Client: A phenylalanine stands out on a helix of this target, a DUF4286 domain-containing protein, with the heavy-chain loops of an antibody Fv gathered around it.

The target sequence is: MDVIAYEVNLFVQQAILDEYRPWLDAHVRAMCALPGFLGAEWFERSDPAAADDEVVFCVHYRLTDEAALADYFRDHAAHMRADGVARFGDRFRADRRVLRSLARY

The starting Fv is: VH: QITLKESGPTLVKPTQTLTLTCTFSGFSLNRVDIGVSWIRQPPGKALEWLASIEFLDVKYNNPSLKSRLTVTKDTSKNQVVLTMTNMDPVDTATYYCARTKEDNYDSYYFDVWGQGTLVTVSS VL: DIQMTQSPSSLSTSVGDRVTITCRASQGVYRAVAWYQQKPGKAPKLLIYAGSRLHSGVASRFSGSGSGTDFTFTISSLQPEDVATYFCQQSLLNTFTFGQGTKLEIK

The predicted pose of the binder on its target:
Amino acid sequence: MDVIAYEVNLFVQQAILDEYRPWLDAHVRAMCALPGFLGAEWFERSDPAAADDEVVFCVHYRLTDEAALADYFRDHAAHMRADGVARFGDRFRADRRVLRSLARY
Amino acid sequence: QITLKESGPTLVKPTQTLTLTCTFSGFSLNRVDIGVSWIRQPPGKALEWLASIEFLDVKYNNPSLKSRLTVTKDTSKNQVVLTMTNMDPVDTATYYCARTKEDNYDSYYFDVWGQGTLVTVSS
Amino acid sequence: DIQMTQSPSSLSTSVGDRVTITCRASQGVYRAVAWYQQKPGKAPKLLIYAGSRLHSGVASRFSGSGSGTDFTFTISSLQPEDVATYFCQQSLLNTFTFGQGTKLEIK
Repeated sequence: MDVIAYEVNLFVQQAILDEYRPWLDAHVRAMCALPGFLGAEWFERSDPAAADDEVVFCVHYRLTDEAALADYFRDHAAHMRADGVARFGDRFRADRRVLRSLARY
Repeated sequence: QITLKESGPTLVKPTQTLTLTCTFSGFSLNRVDIGVSWIRQPPGKALEWLASIEFLDVKYNNPSLKSRLTVTKDTSKNQVVLTMTNMDPVDTATYYCARTKEDNYDSYYFDVWGQGTLVTVSS
Repeated sequence: DIQMTQSPSSLSTSVGDRVTITCRASQGVYRAVAWYQQKPGKAPKLLIYAGSRLHSGVASRFSGSGSGTDFTFTISSLQPEDVATYFCQQSLLNTFTFGQGTKLEIK
């Protein structure tokens, strides 16, 4: 079973950053406590550059396998996503990718 | 070009099980933001969502009908199958399959629909 | 279960008029609302998603607004081809509920 990277790219308006950063830290910690999550790394994207009024964060979550990711989508994703939407509305958006680990050096 | 088409029986007796097949083309269910849903519409009434199947075989059913519904997929045939048990005359409706999309703001919508198939439940 | 209540249930107005249709959700759904047009004997057609975003190929006279519980769909200048039934739909928590529909006719 190959480790899965669940990559979440967050396009966040500058105006909400002071509230968003501590919220995202807590959110990532909560995600990593879910079944099948091995950890995460949070990046700020420097290139390609964000739009002038945005910052782009990238969170790489690691999961044990595809089954764990499917369980997350079925059992947790809607509630986890609802918290951010409730707090920030459309002042952020998310683009998501799923990657399968082939090797680690 | 994206298409979906419903097929199956048009007349079913009360208590029987309905099986409908959605055959689609022009897209894949191997995308994190793509699914197929079943929606029905009784004549002259509102649309009612029944069930969805998406990436990694993740499934969602309408809670009010949960025990009656099974949705499965066959990716080799580009098909999604709905099974609905214990049919009743109130289940008479046009049954649609539709492509389900997730946008970047965590909402979902049905952007391409099949033409629908009328299923009549009658003695 | 989240209910979507549309208003009005039917509407008759003139070509060129502004049309407004509303949906109220029984609980907050943020911006997770879509709007559909359905002509007799046809499948629904998506017009608006995420509360206010125009679907590709849809005429600019159609618009949507709102968040939370109250949503508005607008046709800025009614055209003859806009005669149809219109539905809202919510998508919170991966469950989907449609409004009962608004039948739009021309006087």

Consultant: That is target Phe73, in a site spanning helices, strands and a loop. The structures here are models, so every effect on binding is a prediction too. Numbering runs sequentially along each chain, and each variant is compared with the parent, the best design so far.

Client: The first variant has glutamine in place of heavy-chain Glu102, leucine in place of heavy-chain Asn104, glutamine in place of heavy-chain Tyr105 and isoleucine in place of light-chain Tyr30. On the target, the glutamate pairs with Arg81 and Arg96, the asparagine meets Arg93 and Ala94, Tyr105 touches Asp90 and Arg93, and Tyr30 covers Val85 and Ala86.

Consultant: Predicted affinity is lower. Heavy-chain Gln102 trades its salt bridges for a hydrogen bond to target Arg81, and Gln105 loses target Arg93, while the leucine and isoleucine preserve the old contacts. Either loss could contribute.

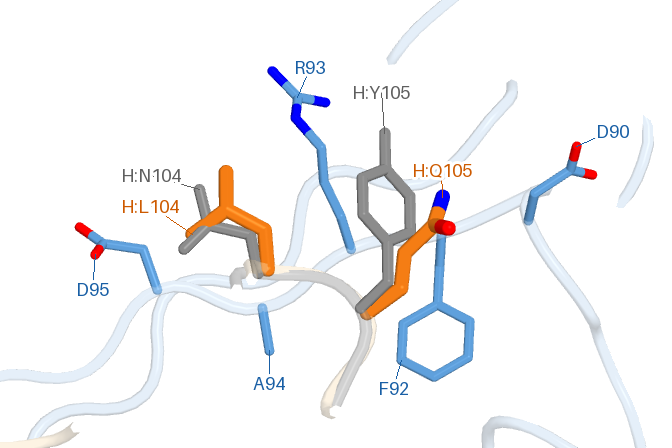
Heavy-chain Leu104 and Gln105 near target Asp90, Arg93 and Ala94, with old side chains gray, new ones orange and target residues blue. These views use one predicted model apiece and draw its polar contacts as dashes; the text counts only contacts that most of the models share.

Client: What about asparagine in place of light-chain Arg31, which forms a salt bridge with target Asp90?

Consultant: It is predicted to be neutral, and the parent stays. The asparagine only grazes Asp90, suggesting that the bridge adds little.

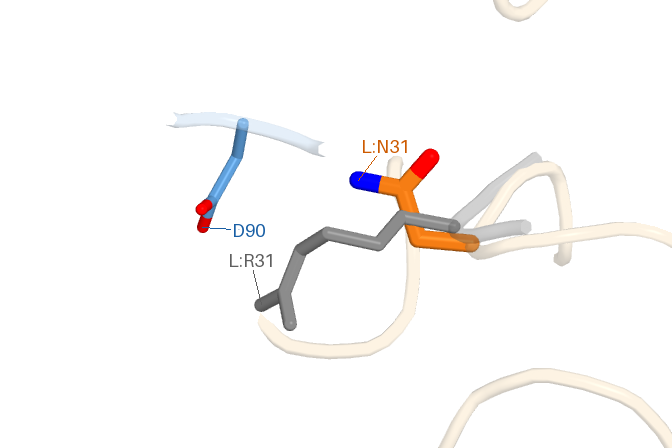
Asparagine in place of light-chain Arg31, beside target Asp90.

Client: Next come glutamate in place of heavy-chain Leu56, threonine in place of heavy-chain Asn104, tyrosine in place of heavy-chain Asp106 and leucine in place of light-chain Asn94. Leu56 nestles among target Glu66, Leu69, Ala70 and Phe73. Asp106 touches target Arg81 and Val85 and pairs with Arg96, while Asn94 brushes target Phe73 and Ala78.

Consultant: Computed binding goes down sharply. The threonine keeps a backbone hydrogen bond to target Ala94, the tyrosine reaches target Phe92, and the leucine finds no lasting partner. Heavy-chain Glu56 sits near target Glu66, and neighboring heavy-chain Val58 and Tyr60 lose contacts. Charge repulsion is a plausible cause, though it is not isolated.

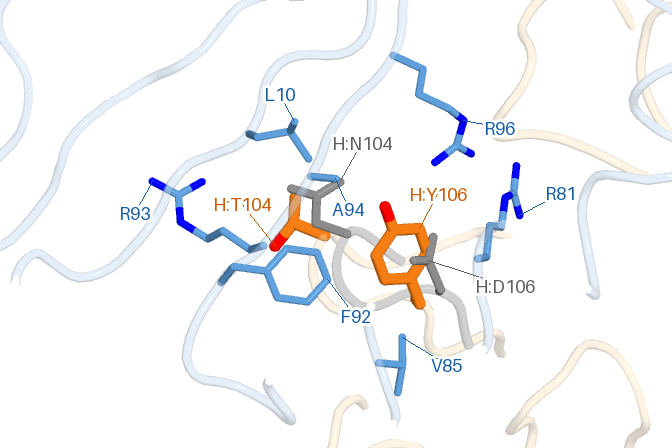
Heavy-chain Tyr106 and Thr104 near target Arg81, Phe92, Arg93 and Ala94.

Client: And phenylalanine in place of heavy-chain Tyr60, which hydrogen-bonds from CDR-H2 to the backbone of target Phe73?

Consultant: Predicted affinity is higher, and this becomes the parent. Without its hydroxyl, the ring rests against target Arg74. That packing may be worth more than a hydrogen bond whose partners must first shed water.

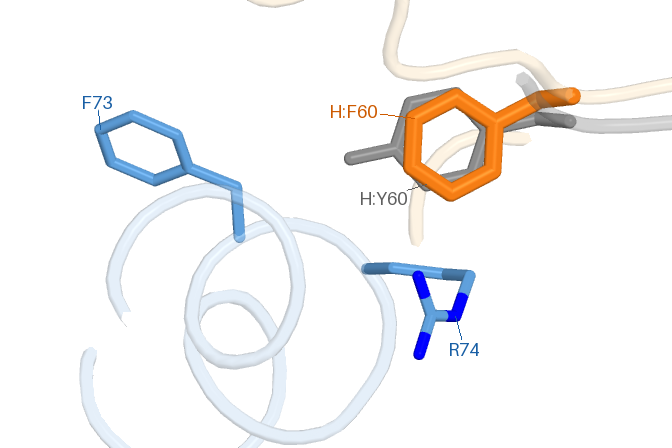
Phenylalanine in place of heavy-chain Tyr60, beside target Phe73 and Arg74.

Client: Now take leucine in place of heavy-chain Phe60, isoleucine in place of heavy-chain Asn104, asparagine in place of heavy-chain Tyr108 and histidine in place of light-chain Asn94. The old residues meet target Arg74, Arg93 with Ala94, Arg81 and, faintly, Ala78, respectively.

Consultant: The combination is computed to be strongly unfavorable. The isoleucine preserves the old contacts and the histidine leans on target Ala78, but heavy-chain Leu60 and Asn108 disengage, and Glu102 loses target Arg96. Removing the ring at position 60 probably contributes.

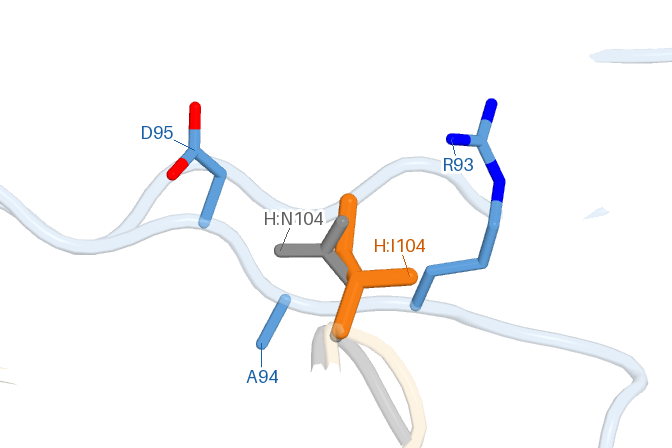
Isoleucine in place of heavy-chain Asn104, beside target Arg93, Ala94 and Asp95.

Client: Another variant has lysine in place of heavy-chain Tyr108, leucine in place of light-chain Ala32, histidine in place of light-chain Arg53 and aspartate in place of light-chain Asn94. The tyrosine hydrogen-bonds to target Arg81, the asparagine skims target Ala78, and the others make no consistent contact.

Consultant: Computed binding goes up, and all four mutations enter the parent. Light-chain Leu32 reaches target Val85, and His53 hydrogen-bonds to target Asp90. The lysine has no stable partner, the aspartate makes only glancing contact, and heavy-chain Glu102 loses target Arg96. The new light-chain contacts may explain the gain, but no single mutation can be credited.

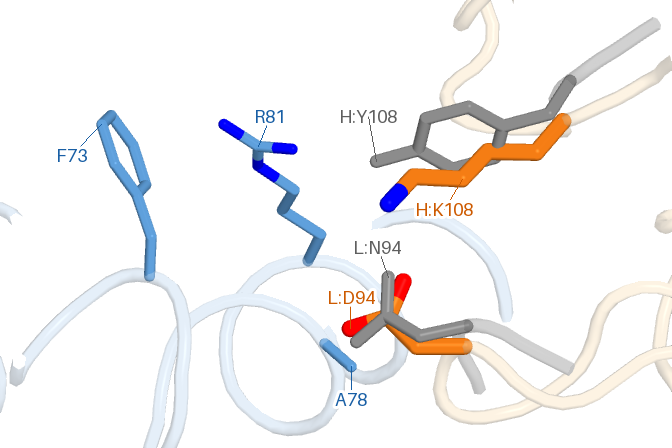
Light-chain Asp94 and heavy-chain Lys108 near target Phe73, Ala78 and Arg81.

Client: How does arginine fare in place of heavy-chain Asn104, the CDR-H3 residue lying along target Arg93 and Ala94?

Consultant: Predicted affinity is about the same, so it is not kept. The arginine pairs with target Asp95 but approaches positively charged Arg93, and these effects may cancel. The hydrogen bond to Ala94 persists, being made between backbones.

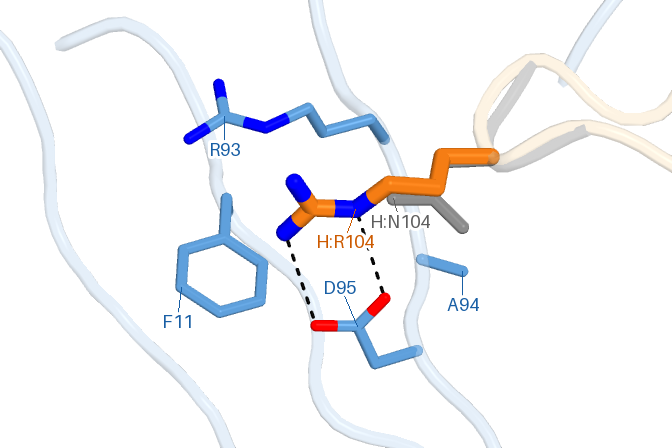
Arginine in place of heavy-chain Asn104, beside target Arg93, Ala94 and Asp95.

Client: What of proline in place of heavy-chain Phe60, which rests on target Arg74?

Consultant: That is predicted to be deleterious. Proline makes no lasting target contact, like leucine before it, which suggests that reaching Arg74 takes a larger side chain.

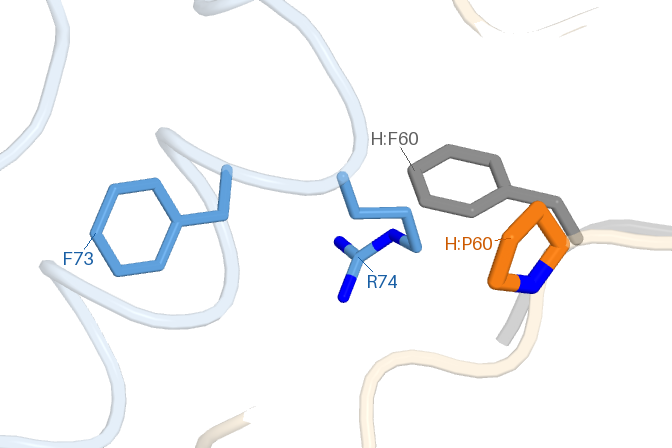
Proline in place of heavy-chain Phe60, near target Phe73 and Arg74.

Client: Suppose phenylalanine stands in place of heavy-chain Tyr105, which now touches target Asp90, Phe92 and Arg93.

Consultant: Computed binding holds level, and tyrosine stays. The ring keeps the same neighbors, so the hydroxyl appears dispensable.

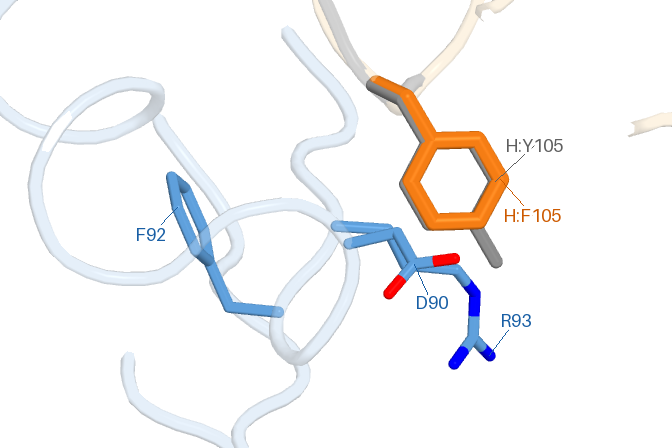
Phenylalanine in place of heavy-chain Tyr105, beside target Asp90, Phe92 and Arg93.

Client: And valine in place of heavy-chain Phe55, which lies against target Phe73 and Val98?

Consultant: Predicted affinity is lower. Valine retains Phe73 but misses Val98. It is hydrophobic, yet apparently too short to span the gap from helix to strand.

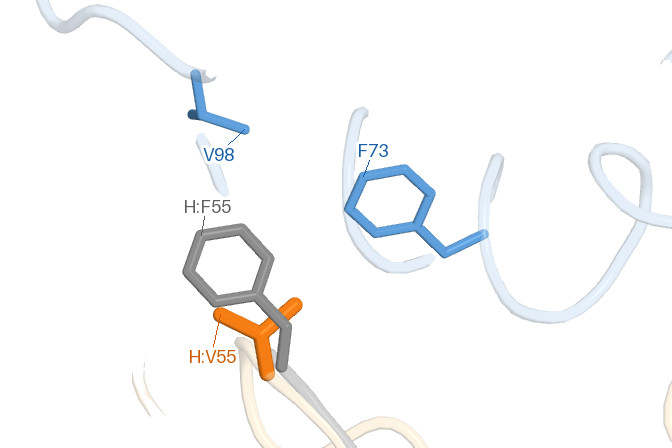
Valine in place of heavy-chain Phe55, near target Phe73 and Val98.

Client: Consider threonine in place of heavy-chain Val32, tyrosine in place of heavy-chain Phe55, aspartate in place of heavy-chain Glu102 and glycine in place of light-chain Arg31. The first two share target Phe73 and Val98, with the valine also touching Arg96. The glutamate pairs with target Arg81, and the arginine with target Asp90.

Consultant: Together they are predicted to be neutral, and none is kept. The tyrosine preserves the ring contacts and the aspartate the salt bridge, while the threonine loosens and the glycine loses touch. The contacts that matter most may be those conserved, although opposing effects could be hidden.

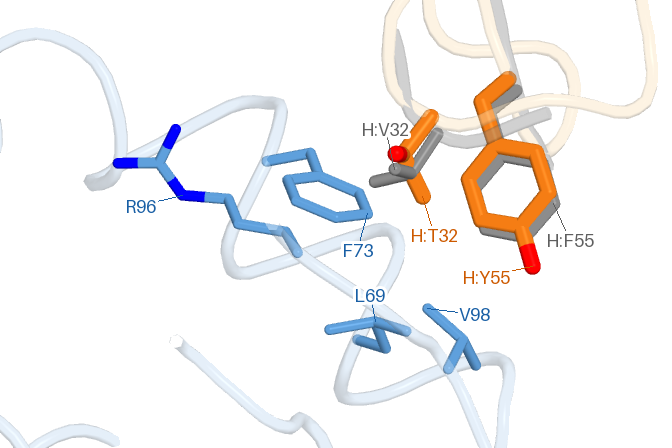
Heavy-chain Tyr55 and Thr32 near target Phe73, Arg96 and Val98.

Client: What happens with glutamine in place of light-chain Leu93, the CDR-L3 residue against target Ala78 and His79?

Consultant: Predicted affinity hardly moves, leaving the parent unchanged. Glutamine only brushes those residues, and light-chain Leu32 slips off target Val85, so this packing seems to contribute modestly at most.

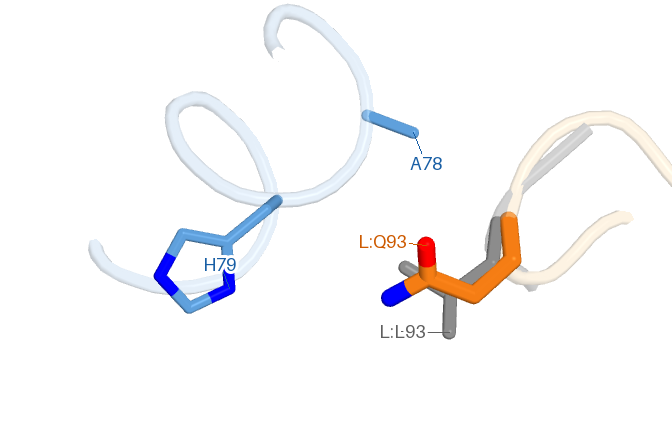
Glutamine in place of light-chain Leu93, beside target Ala78 and His79.

Client: What about tyrosine in place of heavy-chain Asp106 by itself? The aspartate touches target Arg81 and Val85 and pairs with Arg96.

Consultant: It is predicted to be neutral and is not adopted. The ring adds target Phe92 and Ala94, while heavy-chain Glu102 takes over the bridge to Arg96, perhaps compensating for the lost charge. This hints that other mutations drive the earlier drop involving this tyrosine, although the parent differs.

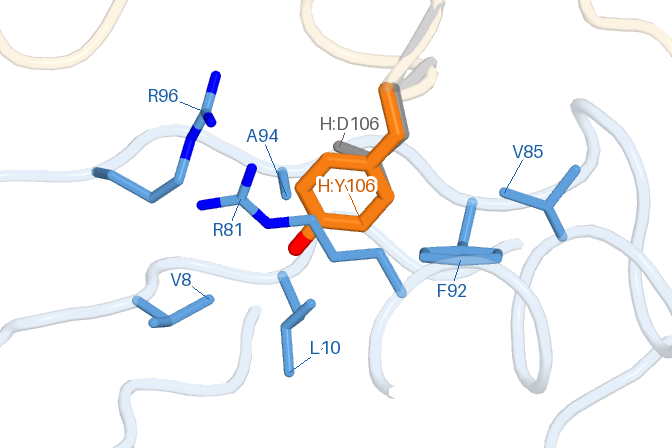
Tyrosine in place of heavy-chain Asp106, among target Arg81, Val85, Phe92 and Arg96.

Client: And tryptophan in place of heavy-chain Leu56, amid target Glu66, Leu69, Ala70 and Phe73?

Consultant: Predicted affinity is much lower. Tryptophan gains target Val98 but loses Phe73, and heavy-chain Val32, Phe55 and Tyr105 all give up contacts. Its bulk probably disturbs the surrounding fit.

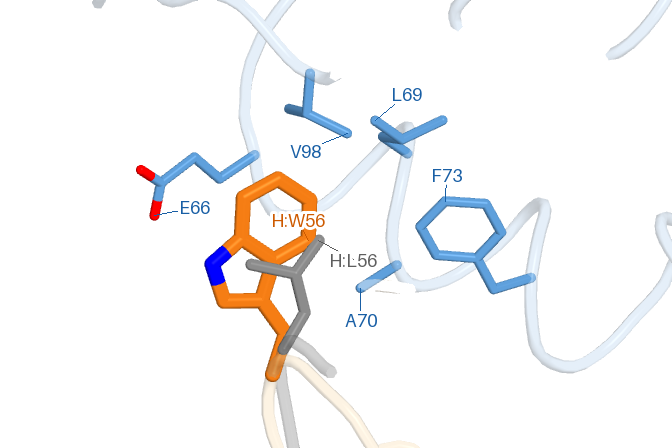
Tryptophan in place of heavy-chain Leu56, near target Glu66, Leu69, Phe73 and Val98.

Client: How about leucine in place of heavy-chain Glu102, which has a salt bridge to target Arg81?

Consultant: The mutation is computed to be favorable and joins the parent. Leucine lies against Arg81, which now pairs with light-chain Asp94, despite the nearby positive charge of heavy-chain Lys108. Arginine has a nonpolar stem as well as a charged tip, and this arrangement may satisfy both.

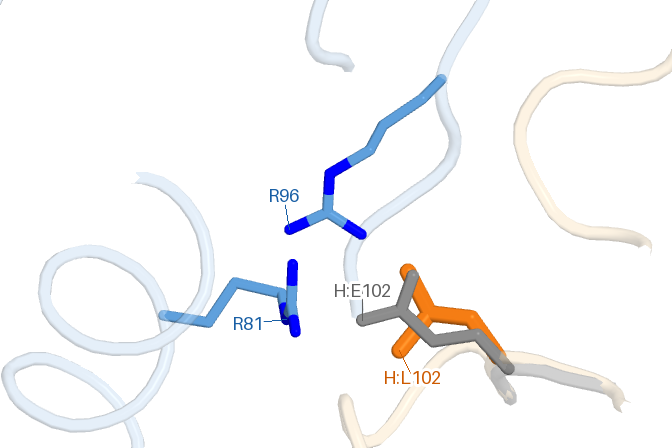
Leucine in place of heavy-chain Glu102, near target Arg81 and Arg96.

Client: Now take tyrosine in place of heavy-chain Phe60, glutamate in place of heavy-chain Leu102, arginine in place of light-chain His53 and asparagine in place of light-chain Asp94. The outgoing residues contact target Arg74, Arg81, Asp90, and Ala78 with Arg81, respectively.

Consultant: Computed binding goes down with these starting residues restored. The tyrosine regains its hydrogen bond and the glutamate its bridge to target Arg81, but the Arg74 packing and the light-chain bonds to Asp90 and Arg81 disappear. This fits the single mutations at heavy-chain 60 and 102, leaving the light-chain share unresolved.

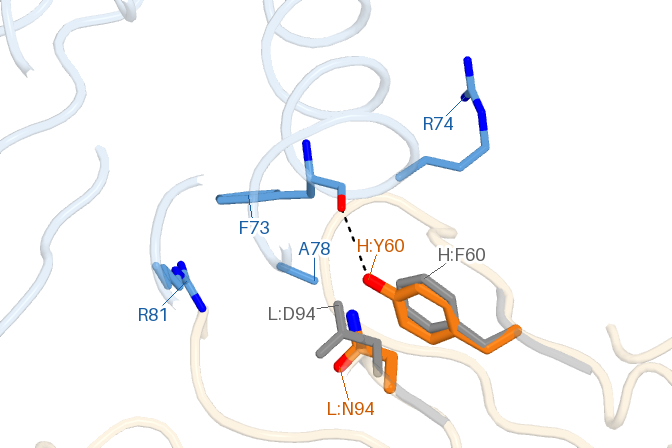
Heavy-chain Tyr60 and light-chain Asn94 near target Phe73, Arg74, Ala78 and Arg81.

Client: What does tryptophan do in place of light-chain Leu93, next to target Ala78 and His79?

Consultant: Predicted affinity is essentially unchanged, so leucine stays. Tryptophan keeps those contacts and adds target Ala82. With glutamine also tolerated, this position appears permissive.

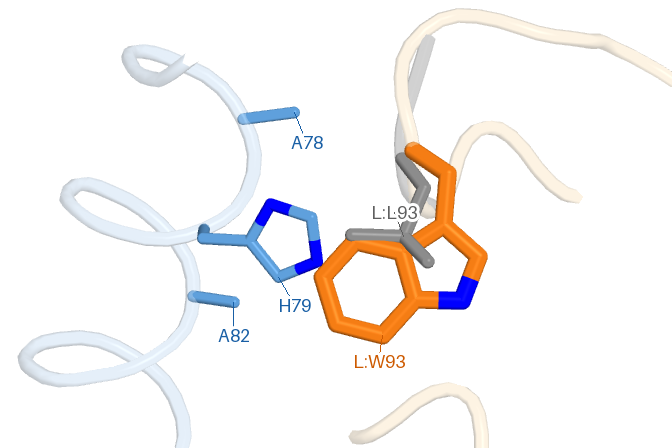
Tryptophan in place of light-chain Leu93, beside target Ala78, His79 and Ala82.

Client: Which design comes out best overall?

Consultant: It is the current parent: VH: QITLKESGPTLVKPTQTLTLTCTFSGFSLNRVDIGVSWIRQPPGKALEWLASIEFLDVKFNNPSLKSRLTVTKDTSKNQVVLTMTNMDPVDTATYYCARTKLDNYDSKYFDVWGQGTLVTVSS VL: DIQMTQSPSSLSTSVGDRVTITCRASQGVYRLVAWYQQKPGKAPKLLIYAGSHLHSGVASRFSGSGSGTDFTFTISSLQPEDVATYFCQQSLLDTFTFGQGTKLEIK

It carries heavy-chain Phe60, Leu102 and Lys108 with light-chain Leu32, His53 and Asp94. Its predicted affinity is much higher than that of the starting Fv, and its interface is modeled with confidence.

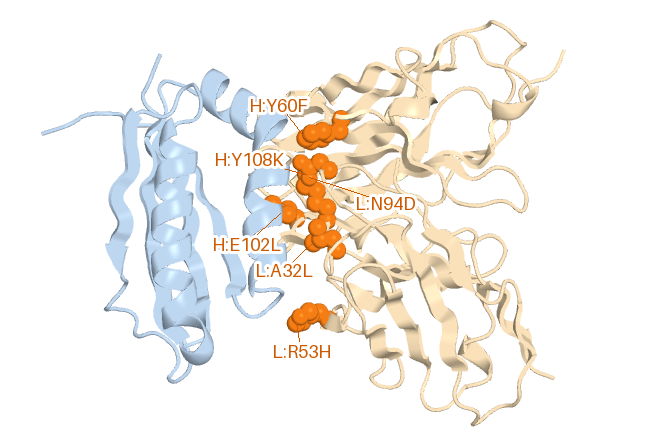
The whole final complex, with the target pale blue, the binder pale orange and side chains that differ from the start as orange spheres.

Client: So what does this target want from a binder?

Consultant: The predictions favor closely fitted nonpolar packing around target Phe73: an aromatic ring at heavy-chain 55 that reaches target Val98, leucine at heavy-chain 56, and phenylalanine at heavy-chain 60 against target Arg74. At target Arg81 they favor heavy-chain Leu102, at least with light-chain Asp94 present to pair with the charge. Light-chain Leu32 and His53 extend the interface at target Val85 and Asp90, though their support comes only from grouped mutations.

Heavy-chain 104 holds target Ala94 through its backbone with every side chain tried. Heavy-chain 105 accepts tyrosine or phenylalanine, heavy-chain 106 accepts aspartate or tyrosine, and light-chain 31 and 93 tolerate change. The things to avoid are shrinking the rings at heavy-chain 55 and 60, adding bulk at heavy-chain 56 and, probably, placing a negative charge there beside target Glu66.